# Side-chain replacements in a nanobody against an Acidaminococcaceae transcriptional repressor

Target sequence: MLTKEQLADFLHKNGYKATPQRLAVYECLAQTQEHPTAEMLYERLLPSYPSMSFSTVYKTMDMLHRLNLVKRINAGEESFRYDADTGAHEHICCTKCGRVEDLRLDLALVRKEAGSKSQYDVQSQELYLYGVCPACKMKK

Starting nanobody (VHH) sequence: EVQLVESGGGLVQAGGSLRLSCAASGSIPSLNVMGWYRQAPGKQRVVVASISSGGGTFYSNSVKGRFTISRDNAKNTVYLQMNSLKPEDTAVYYCWLYQPGGSEYWGQGTQVTVSS

Structure prediction before any mutation:
């Protein structure tokens, strides 16, 4: 994850303005281990940035994703979720409440089997797990 | 290109209801977000509600429980059912379509006036 100064330099280098709104959106995402939607980021930013537009949050997330500074997570049909940690790790999504958590799994055997069966040189994978989180299990 | 045409605005008494519609036409991507913004006199344009092509919804706190957004993907049309209207809901309502990784589109707006 980038510092505020590193992000500003990176944006400038890639032909984008490092506006306060853009920096604020990234910092908001980078300061959480949750996997917020653009809507959740908007709601969290609004108290500190009351002129922040909903559209600006969406555009900023798309820009950051195009620049490979954030991951975009498919959490089912509802809405995209985002993660500023672009390192290798897996995600598990609650099908009742939509909570997304990080999960570290050893997928070496899965990659080996995929390579063996496909004869591809497997270079990357994405694993999305879906289930019911502990909190939702306690509710019925 | 995408074109957005709103309808359903008008004058209504407080406590009443209106239903806004917005038809999208043109080259509409399968992954999109549609929604409604509003702009009251002297204020900035702010989000009211949105709905993704997959059905995920968002409502601003000022309209939660009173407004319902829905969409008909076959018609590329989004609806805003506005119940329990208040004078504070008086604004020009703009349809909005956002294409992830691409473009943003706006309708021309429809006036909603809620009299006390």
């Amino acid at each position: 994850m980038l510092t505020k100064e590193q992000l500003a330099d990176f944006l400038h280098k890639n032909g984008y303005k490092a506006t306060p709104q853009r920096l604020a959106v990234y910092e908001c995402l980078a300061q959480t281990q949750e996997h917020p939607t653009a809507e959740m980021l908007y709601e969290r930013l609004l108290p500190s940035y009351p002129s922040m537009s909903f559209s600006t949050v969406y555009k900023t997330m798309d820009m950051l994703h195009r620049l490979n500074l954030v991951k975009r997570i498919n959490a089912g049909e509802e809405s995209f979720r985002y993660d500023a940690d672009t390192g290798a790790h897996e995600h598990i999504c609650c099908t009742k409440c939509g909570r997304v958590e990080d999960l570290r799994l050893d997928l070496a055997l899965v990659r080996k089997e995929a390579g063996s069966k496909s004869q591809y040189d497997v270079q990357s994978q994405e694993l999305y797990l879906y289930g019911v989180c502990p909190a939702c299990k306690m509710k019925k | 290109e995408v074109q957005l045409v709103e309808s359903g605005g008008g004058l209504v008494q407080a406590g009443g209801s209106l239903r806004l519609s917005c038809a999208a036409s043109g080259s509409i991507p399968s992954l999109n977000v549609m929604g409604w913004y509003r702009q009251a006199p002297g204020k900035q344009r702010v989000v009211v509600a949105s709905i993704s092509s997959g059905g995920g919804t968002f409502y601003s706190n000022s309209v939660k429980g009173r407004f319902t957004i829905s969409r008909d993907n076959a018609k590329n049309t989004v609806y805003l059912q506005m119940n329990s209207l208040k004078p504070e809901d008086t604004a020009v309502y703009y349809c909005w379509l956002y294409q992830p990784g691409g473009s943003e589109y706006w309708g021309q707006g429809t006036q909603v006036t809620v009299s006390s």

The target is a transcriptional repressor from Acidaminococcaceae, or possibly one domain of it. The starting nanobody sits on a largely helical surface, where target aromatics Y42, F54, Y58 and F80 lie among the charged E39, E43, K59 and D62, near a loop carrying E77 and E78. Numbering runs sequentially along each chain and follows no antibody scheme.

All structures and outcomes here come from computational prediction, with no experimental measurement behind them. Each trial alters the parent sequence, meaning the best design so far, and is compared with it.

## Trial 1: G54->L and F58->R

The predicted effect of G54->L with F58->R, both in CDR2, is negative. In the parent sequence, binder F58 rests against target E39, Y42, E43 and F54, while binder G54 only grazes target E77. The variant cannot be placed reliably. Arginine might seem suited to the glutamates, but losing a ring beside the target's aromatics may cost more than the charge returns.

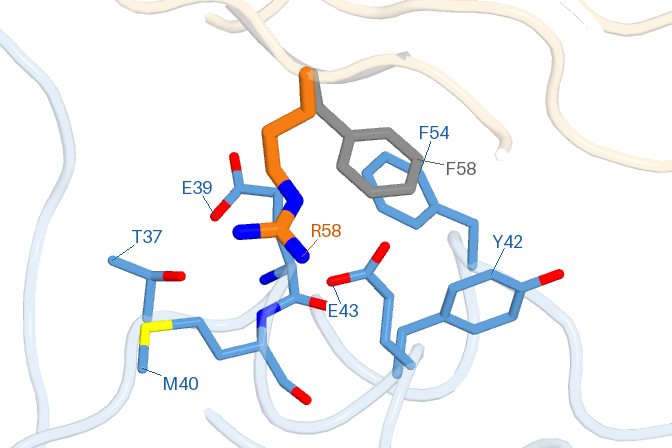
F58->R overlaid on the parent's pose, with the old side chain gray, the new one orange, and target residues including E39, Y42, E43 and F54 blue. Here and below, any dashes link polar atoms that lie close in one sampled model; a bond that most other predictions lack is treated as absent in the text.

## Trial 2: S52->V and E104->Y

With S52->V in CDR2 and E104->Y in CDR3, the nanobody is expected to be a weaker binder. Binder S52 lies at the fringe of target E77 and E78, whereas binder E104 hydrogen-bonds to target S55 and forms a salt bridge with target K59. The new pose is uncertain, but tyrosine cannot keep that charge pair, a plausible cause of the decline.

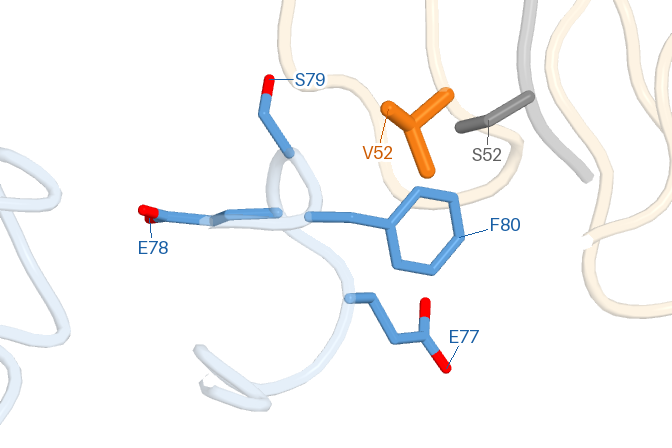
S52->V beside target E77, E78, S79 and F80.

## Trial 3: G54->Y and F58->N

Pairing G54->Y with F58->N has a negative predicted effect, and the starting design remains the parent sequence. No dependable pose emerges. A small, polar asparagine probably cannot cover target Y42 and F54 as phenylalanine does, although replacing the flexible binder G54 with a bulky ring could also contribute.

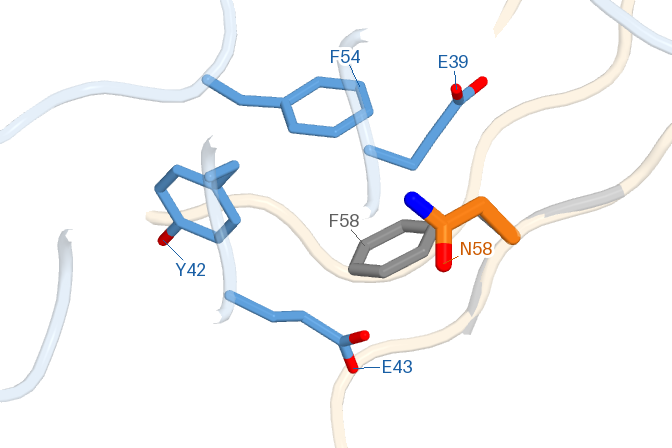
F58->N overlaid on the parent's pose, with target E39, Y42, E43 and F54.

## Trial 4: S52->R and F58->W

The CDR2 replacements S52->R and F58->W are expected to give a stronger binder. Where serine hardly reaches the target, binder R52 forms a salt bridge with target E39, hydrogen-bonds to the backbone of E78 and leans on S79. Binder W58 keeps the phenylalanine's packing partners and adds a hydrogen bond to target E43, as suits an aromatic ring with an NH donor.

Binder L31, S53 and G54 also gain contacts with target E78. Either replacement could drive the gain, and both are carried forward.

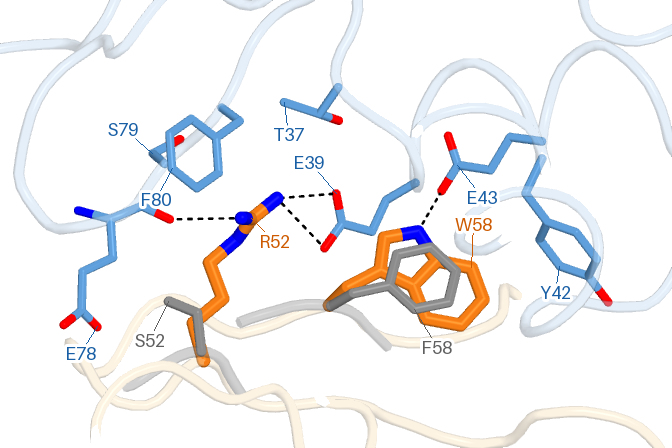
F58->W and S52->R among target E39, Y42, E43, E78 and S79.

## Trial 5: R52->H and W96->N

Combining R52->H with W96->N is expected to make a much weaker binder. In the parent sequence, W96 of CDR3 lies against target F54, S55 and Y58, and binder R52 pairs with target E39. The variant's placement is unresolved. Histidine is unlikely to keep the salt bridge, and asparagine offers far less surface to the target's aromatic patch.

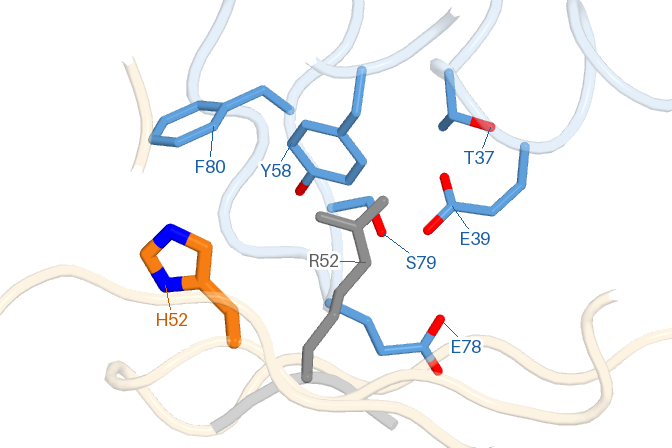
R52->H near target E39, E78, S79 and F80.

## Trial 6: V33->L and R52->S

For V33->L with R52->S, the predicted effect is strongly negative. Binder V33, in CDR1, sits against target Y58, where a longer leucine may crowd the ring. Returning to serine also removes the binder's charge partner for target E39. Without a trustworthy pose or separate variants, the two costs cannot be distinguished.

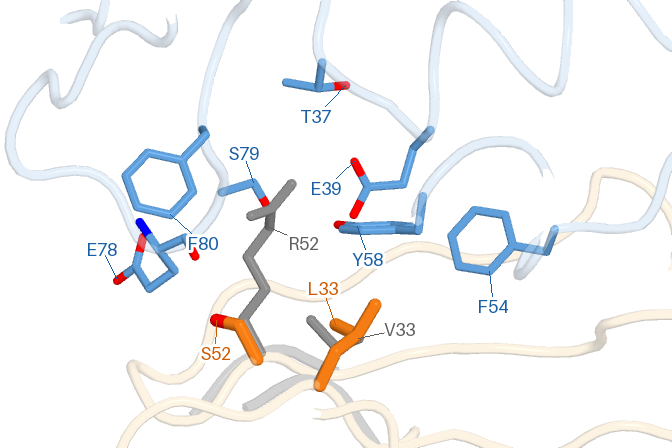
R52->S and V33->L with target E39, F54, Y58, E78 and S79.

## Trial 7: P100->K and G102->A

A nanobody carrying P100->K and G102->A in CDR3 is expected to be a weaker binder. Both original residues merely brush target D62, and the variant has no settled pose, so the contacts do not explain the result. Replacing a proline and a glycine together may alter the loop's shape.

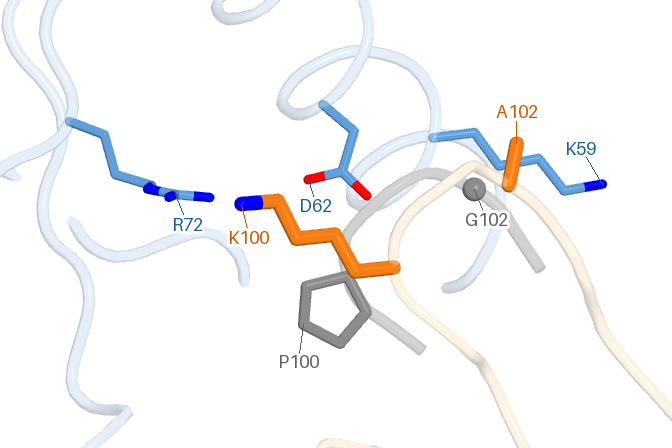
P100->K and G102->A near target K59, D62 and R72.

## Trial 8: R52->N and P100->R

Together, R52->N and P100->R have a positive predicted effect. Binder N52 gives up the salt bridge to target E39 and only skims target E77, E78 and S79. Binder R100, however, reaches much further than proline: it lies along target Y58 and F80, forms a salt bridge with D62 and hydrogen-bonds to Y82.

These gains appear to outweigh both the lost contacts and the nearby like charge of target R72, though neither replacement is tested alone. Both enter the parent sequence, so arginine at binder position 52 is dispensable in this setting.

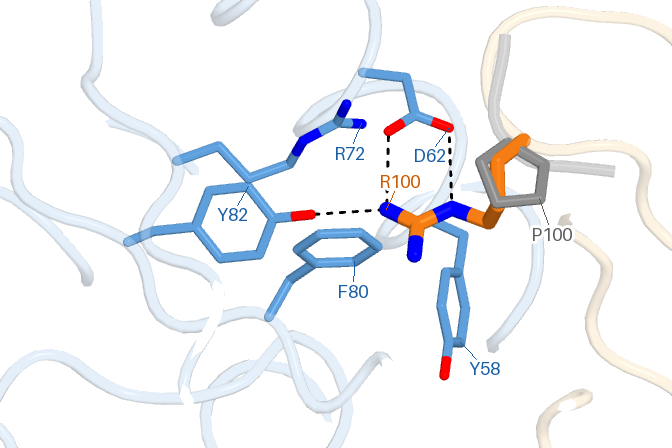
P100->R among target Y58, D62, R72, F80 and Y82.

## Trial 9: L31->K, W96->Q, Y98->F and G101->R

The predicted effect of L31->K, W96->Q, Y98->F and G101->R is strongly negative. In the parent sequence, L31 of CDR1 touches target E78 and F80, and binder W96 covers target F54, S55 and Y58. Binder Y98 and the backbone of G101 both hydrogen-bond to target D62.

The new contacts cannot be read with confidence. Polar residues at binder positions 31 and 96 probably weaken the packing, phenylalanine lacks tyrosine's hydroxyl, and the arginine may be repelled by target R66 or R72.

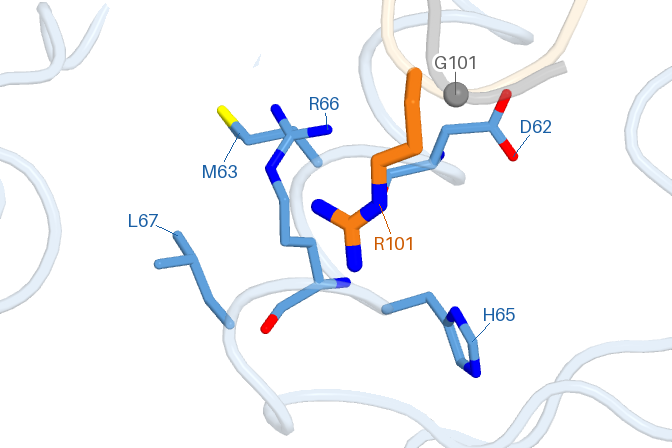
G101->R overlaid on the parent's pose, near target D62, H65 and R66.

## Trial 10: V33->S, W58->H, R100->F and G101->E

With V33->S, W58->H, R100->F and G101->E, the design is expected to be a far weaker binder. Some contacts are gained: binder S33 hydrogen-bonds to target Y58, and binder E101 forms a salt bridge with target R72.

However, binder H58 no longer reaches target Y42, although it keeps the bond to E43. Binder F100 still lies on target Y58 and F80 but loses the polar links to D62 and Y82, and the backbone of binder G54 releases target E78. The new polar contacts apparently cannot repay these losses.

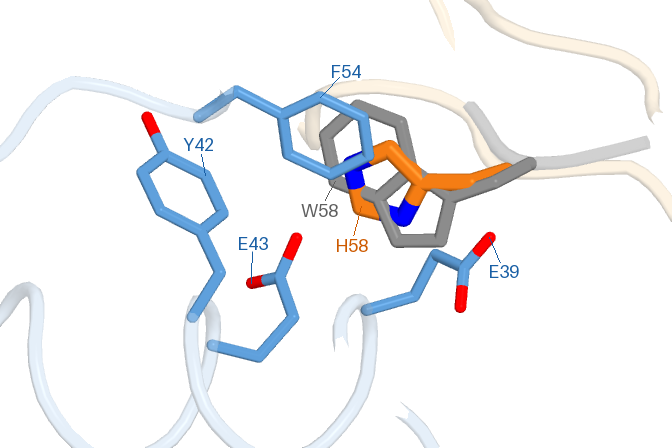
W58->H with target E39, Y42, E43 and F54.

## Trial 11: L31->M and Y98->M

Introducing L31->M and Y98->M has a large negative predicted effect. Binder Y98 normally lies against target Y58, K59 and D62, hydrogen-bonding to the last, while binder L31 meets target E78 and F80. The variant has no reliable docking position. Methionine supplies neither ring nor hydroxyl, which makes position 98 the likelier cause, though this is not isolated.

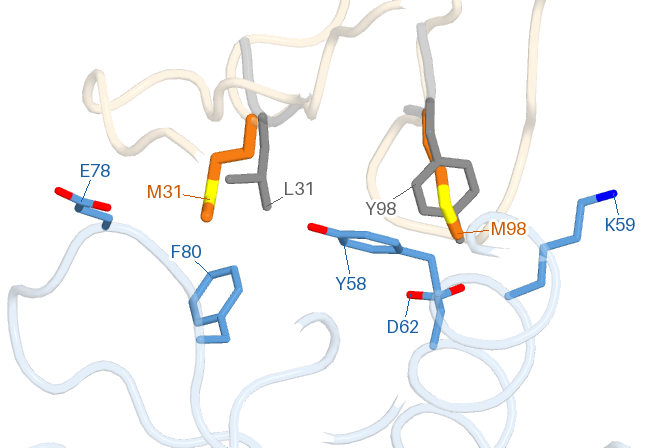
Y98->M and L31->M with target Y58, K59, D62, E78 and F80.

## Trial 12: S30->G and Q99->N

S30->G in CDR1 and Q99->N in CDR3 are expected to yield a stronger binder, and both join the parent sequence. The contacts offer no explanation. Binder position 30 stays marginally in touch with target E78, and position 99 has no consistent partner before or after. An effect on loop conformation is possible.

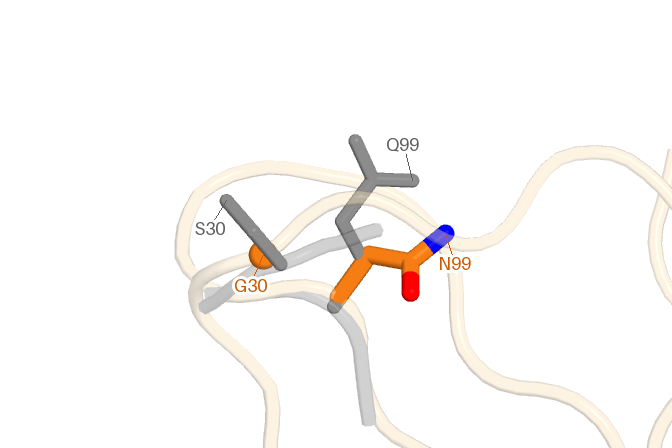
S30->G and Q99->N, with no target residue close enough to draw.

## Trial 13: S50->M and W96->T

A much weaker binder is expected from S50->M with W96->T. Binder S50, in CDR2, and W96 both press against target F54, and the tryptophan also meets target S55. The variant's pose is indeterminate. Methionine may overfill a space that fits serine, while threonine may leave a gap where the large ring sat.

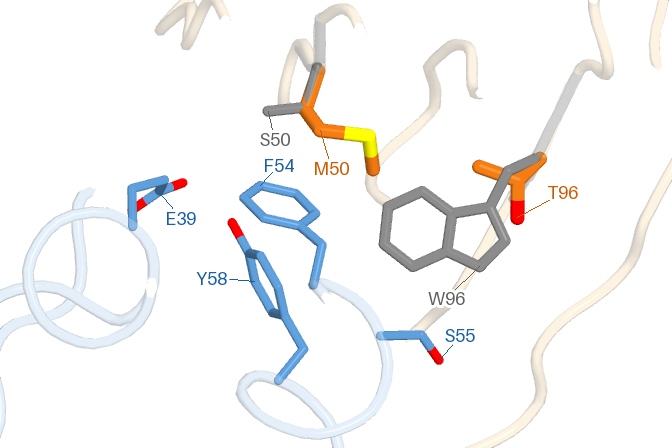
W96->T and S50->M overlaid on the parent's pose, with target E39, F54, S55 and Y58.

## Trial 14: V33->L and S50->Y

When V33->L accompanies S50->Y, the predicted effect is strongly negative. Binder V33 and S50 are compact residues already touching target Y58 and F54, respectively. Enlarging both may hold the nanobody off these rings, although no credible pose is available to confirm it.

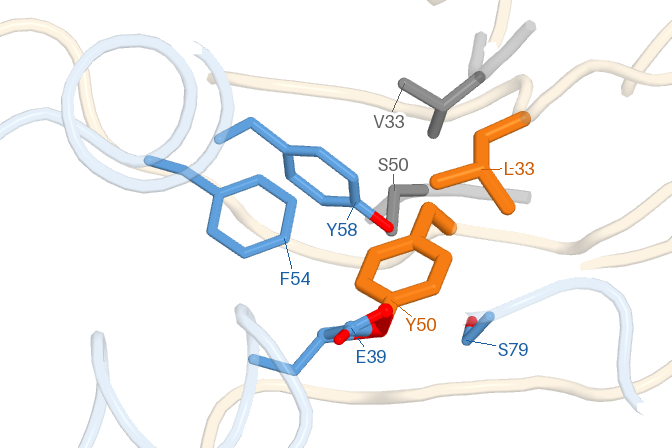
S50->Y and V33->L with target E39, F54, Y58 and S79.

## Trial 15: P29->S, G56->N, G101->Y and E104->D

The design with P29->S, G56->N, G101->Y and E104->D is expected to be a stronger binder, and all four are kept. Binder Y101 retains glycine's backbone hydrogen bond to target D62 and adds one to R66. It also nestles against target D62, H65 and R66 and hydrogen-bonds to H65 and R72. Meanwhile, binder R100 is no longer close to the like charge of target R72.

Binder D104 preserves the links to target S55 and K59. S29 in CDR1 has no steady partner, and N56 in CDR2 gains only a light touch on target E77 and S79. The contacts therefore point to the tyrosine, but no variant separates its contribution.

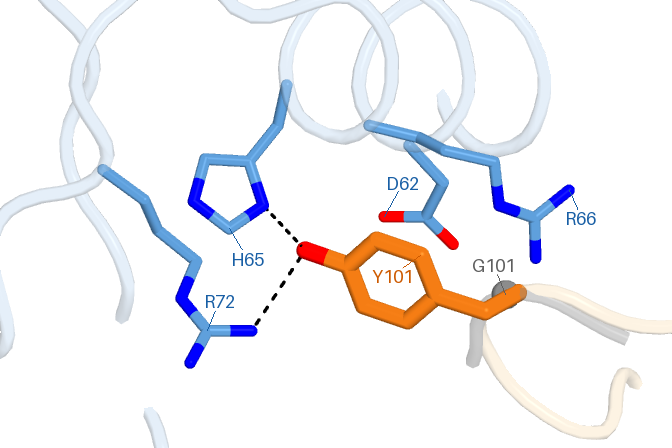
G101->Y among target D62, H65, R66 and R72.

## The resulting design

The design from trial 15 is the best overall and is expected to be a far stronger binder than the start. It carries P29->S, S30->G, S52->N, G56->N, F58->W, Q99->N, P100->R, G101->Y and E104->D.

Final sequence: EVQLVESGGGLVQAGGSLRLSCAASGSISGLNVMGWYRQAPGKQRVVVASINSGGNTWYSNSVKGRFTISRDNAKNTVYLQMNSLKPEDTAVYYCWLYNRYGSDYWGQGTQVTVSS

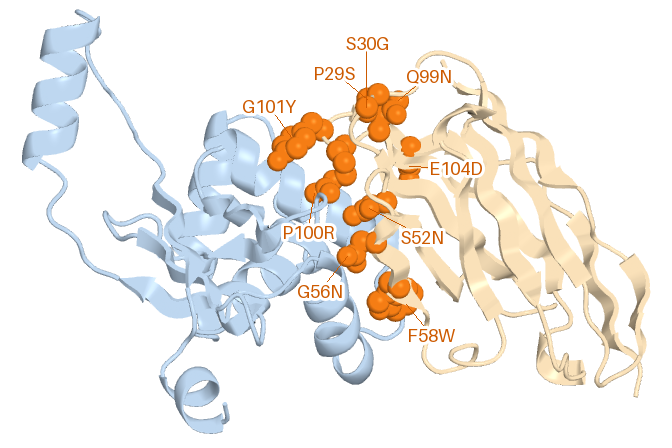
The final complex, with the target pale blue, the binder pale orange, and side chains that differ from the start as orange spheres.

## What this target wants from a binder

The predictions favor large aromatics over the target's own rings: binder W58 on target Y42 and F54, binder W96 on target F54, and binder Y98 on target Y58. Compact residues suit binder positions 33 and 50, and binder L31 covers target F80. Framework residues Y37, Q44 and V47 add support but are never varied.

Around this core, the favored side chains match specific polar partners. These are an arginine at binder position 100 for target D62 and Y82, a tyrosine at 101 for target H65 and R72, and an acid at 104 for target S55 and K59. Binder N52, S53 and G54 hold target E78 through hydrogen bonds.

The predictions disfavor designs that shrink or remove the rings at binder positions 58, 96 and 98, add bulk at 33, 50 or 54, or drop the charge at 104. Every trial combines replacements, so each of these preferences remains an inference.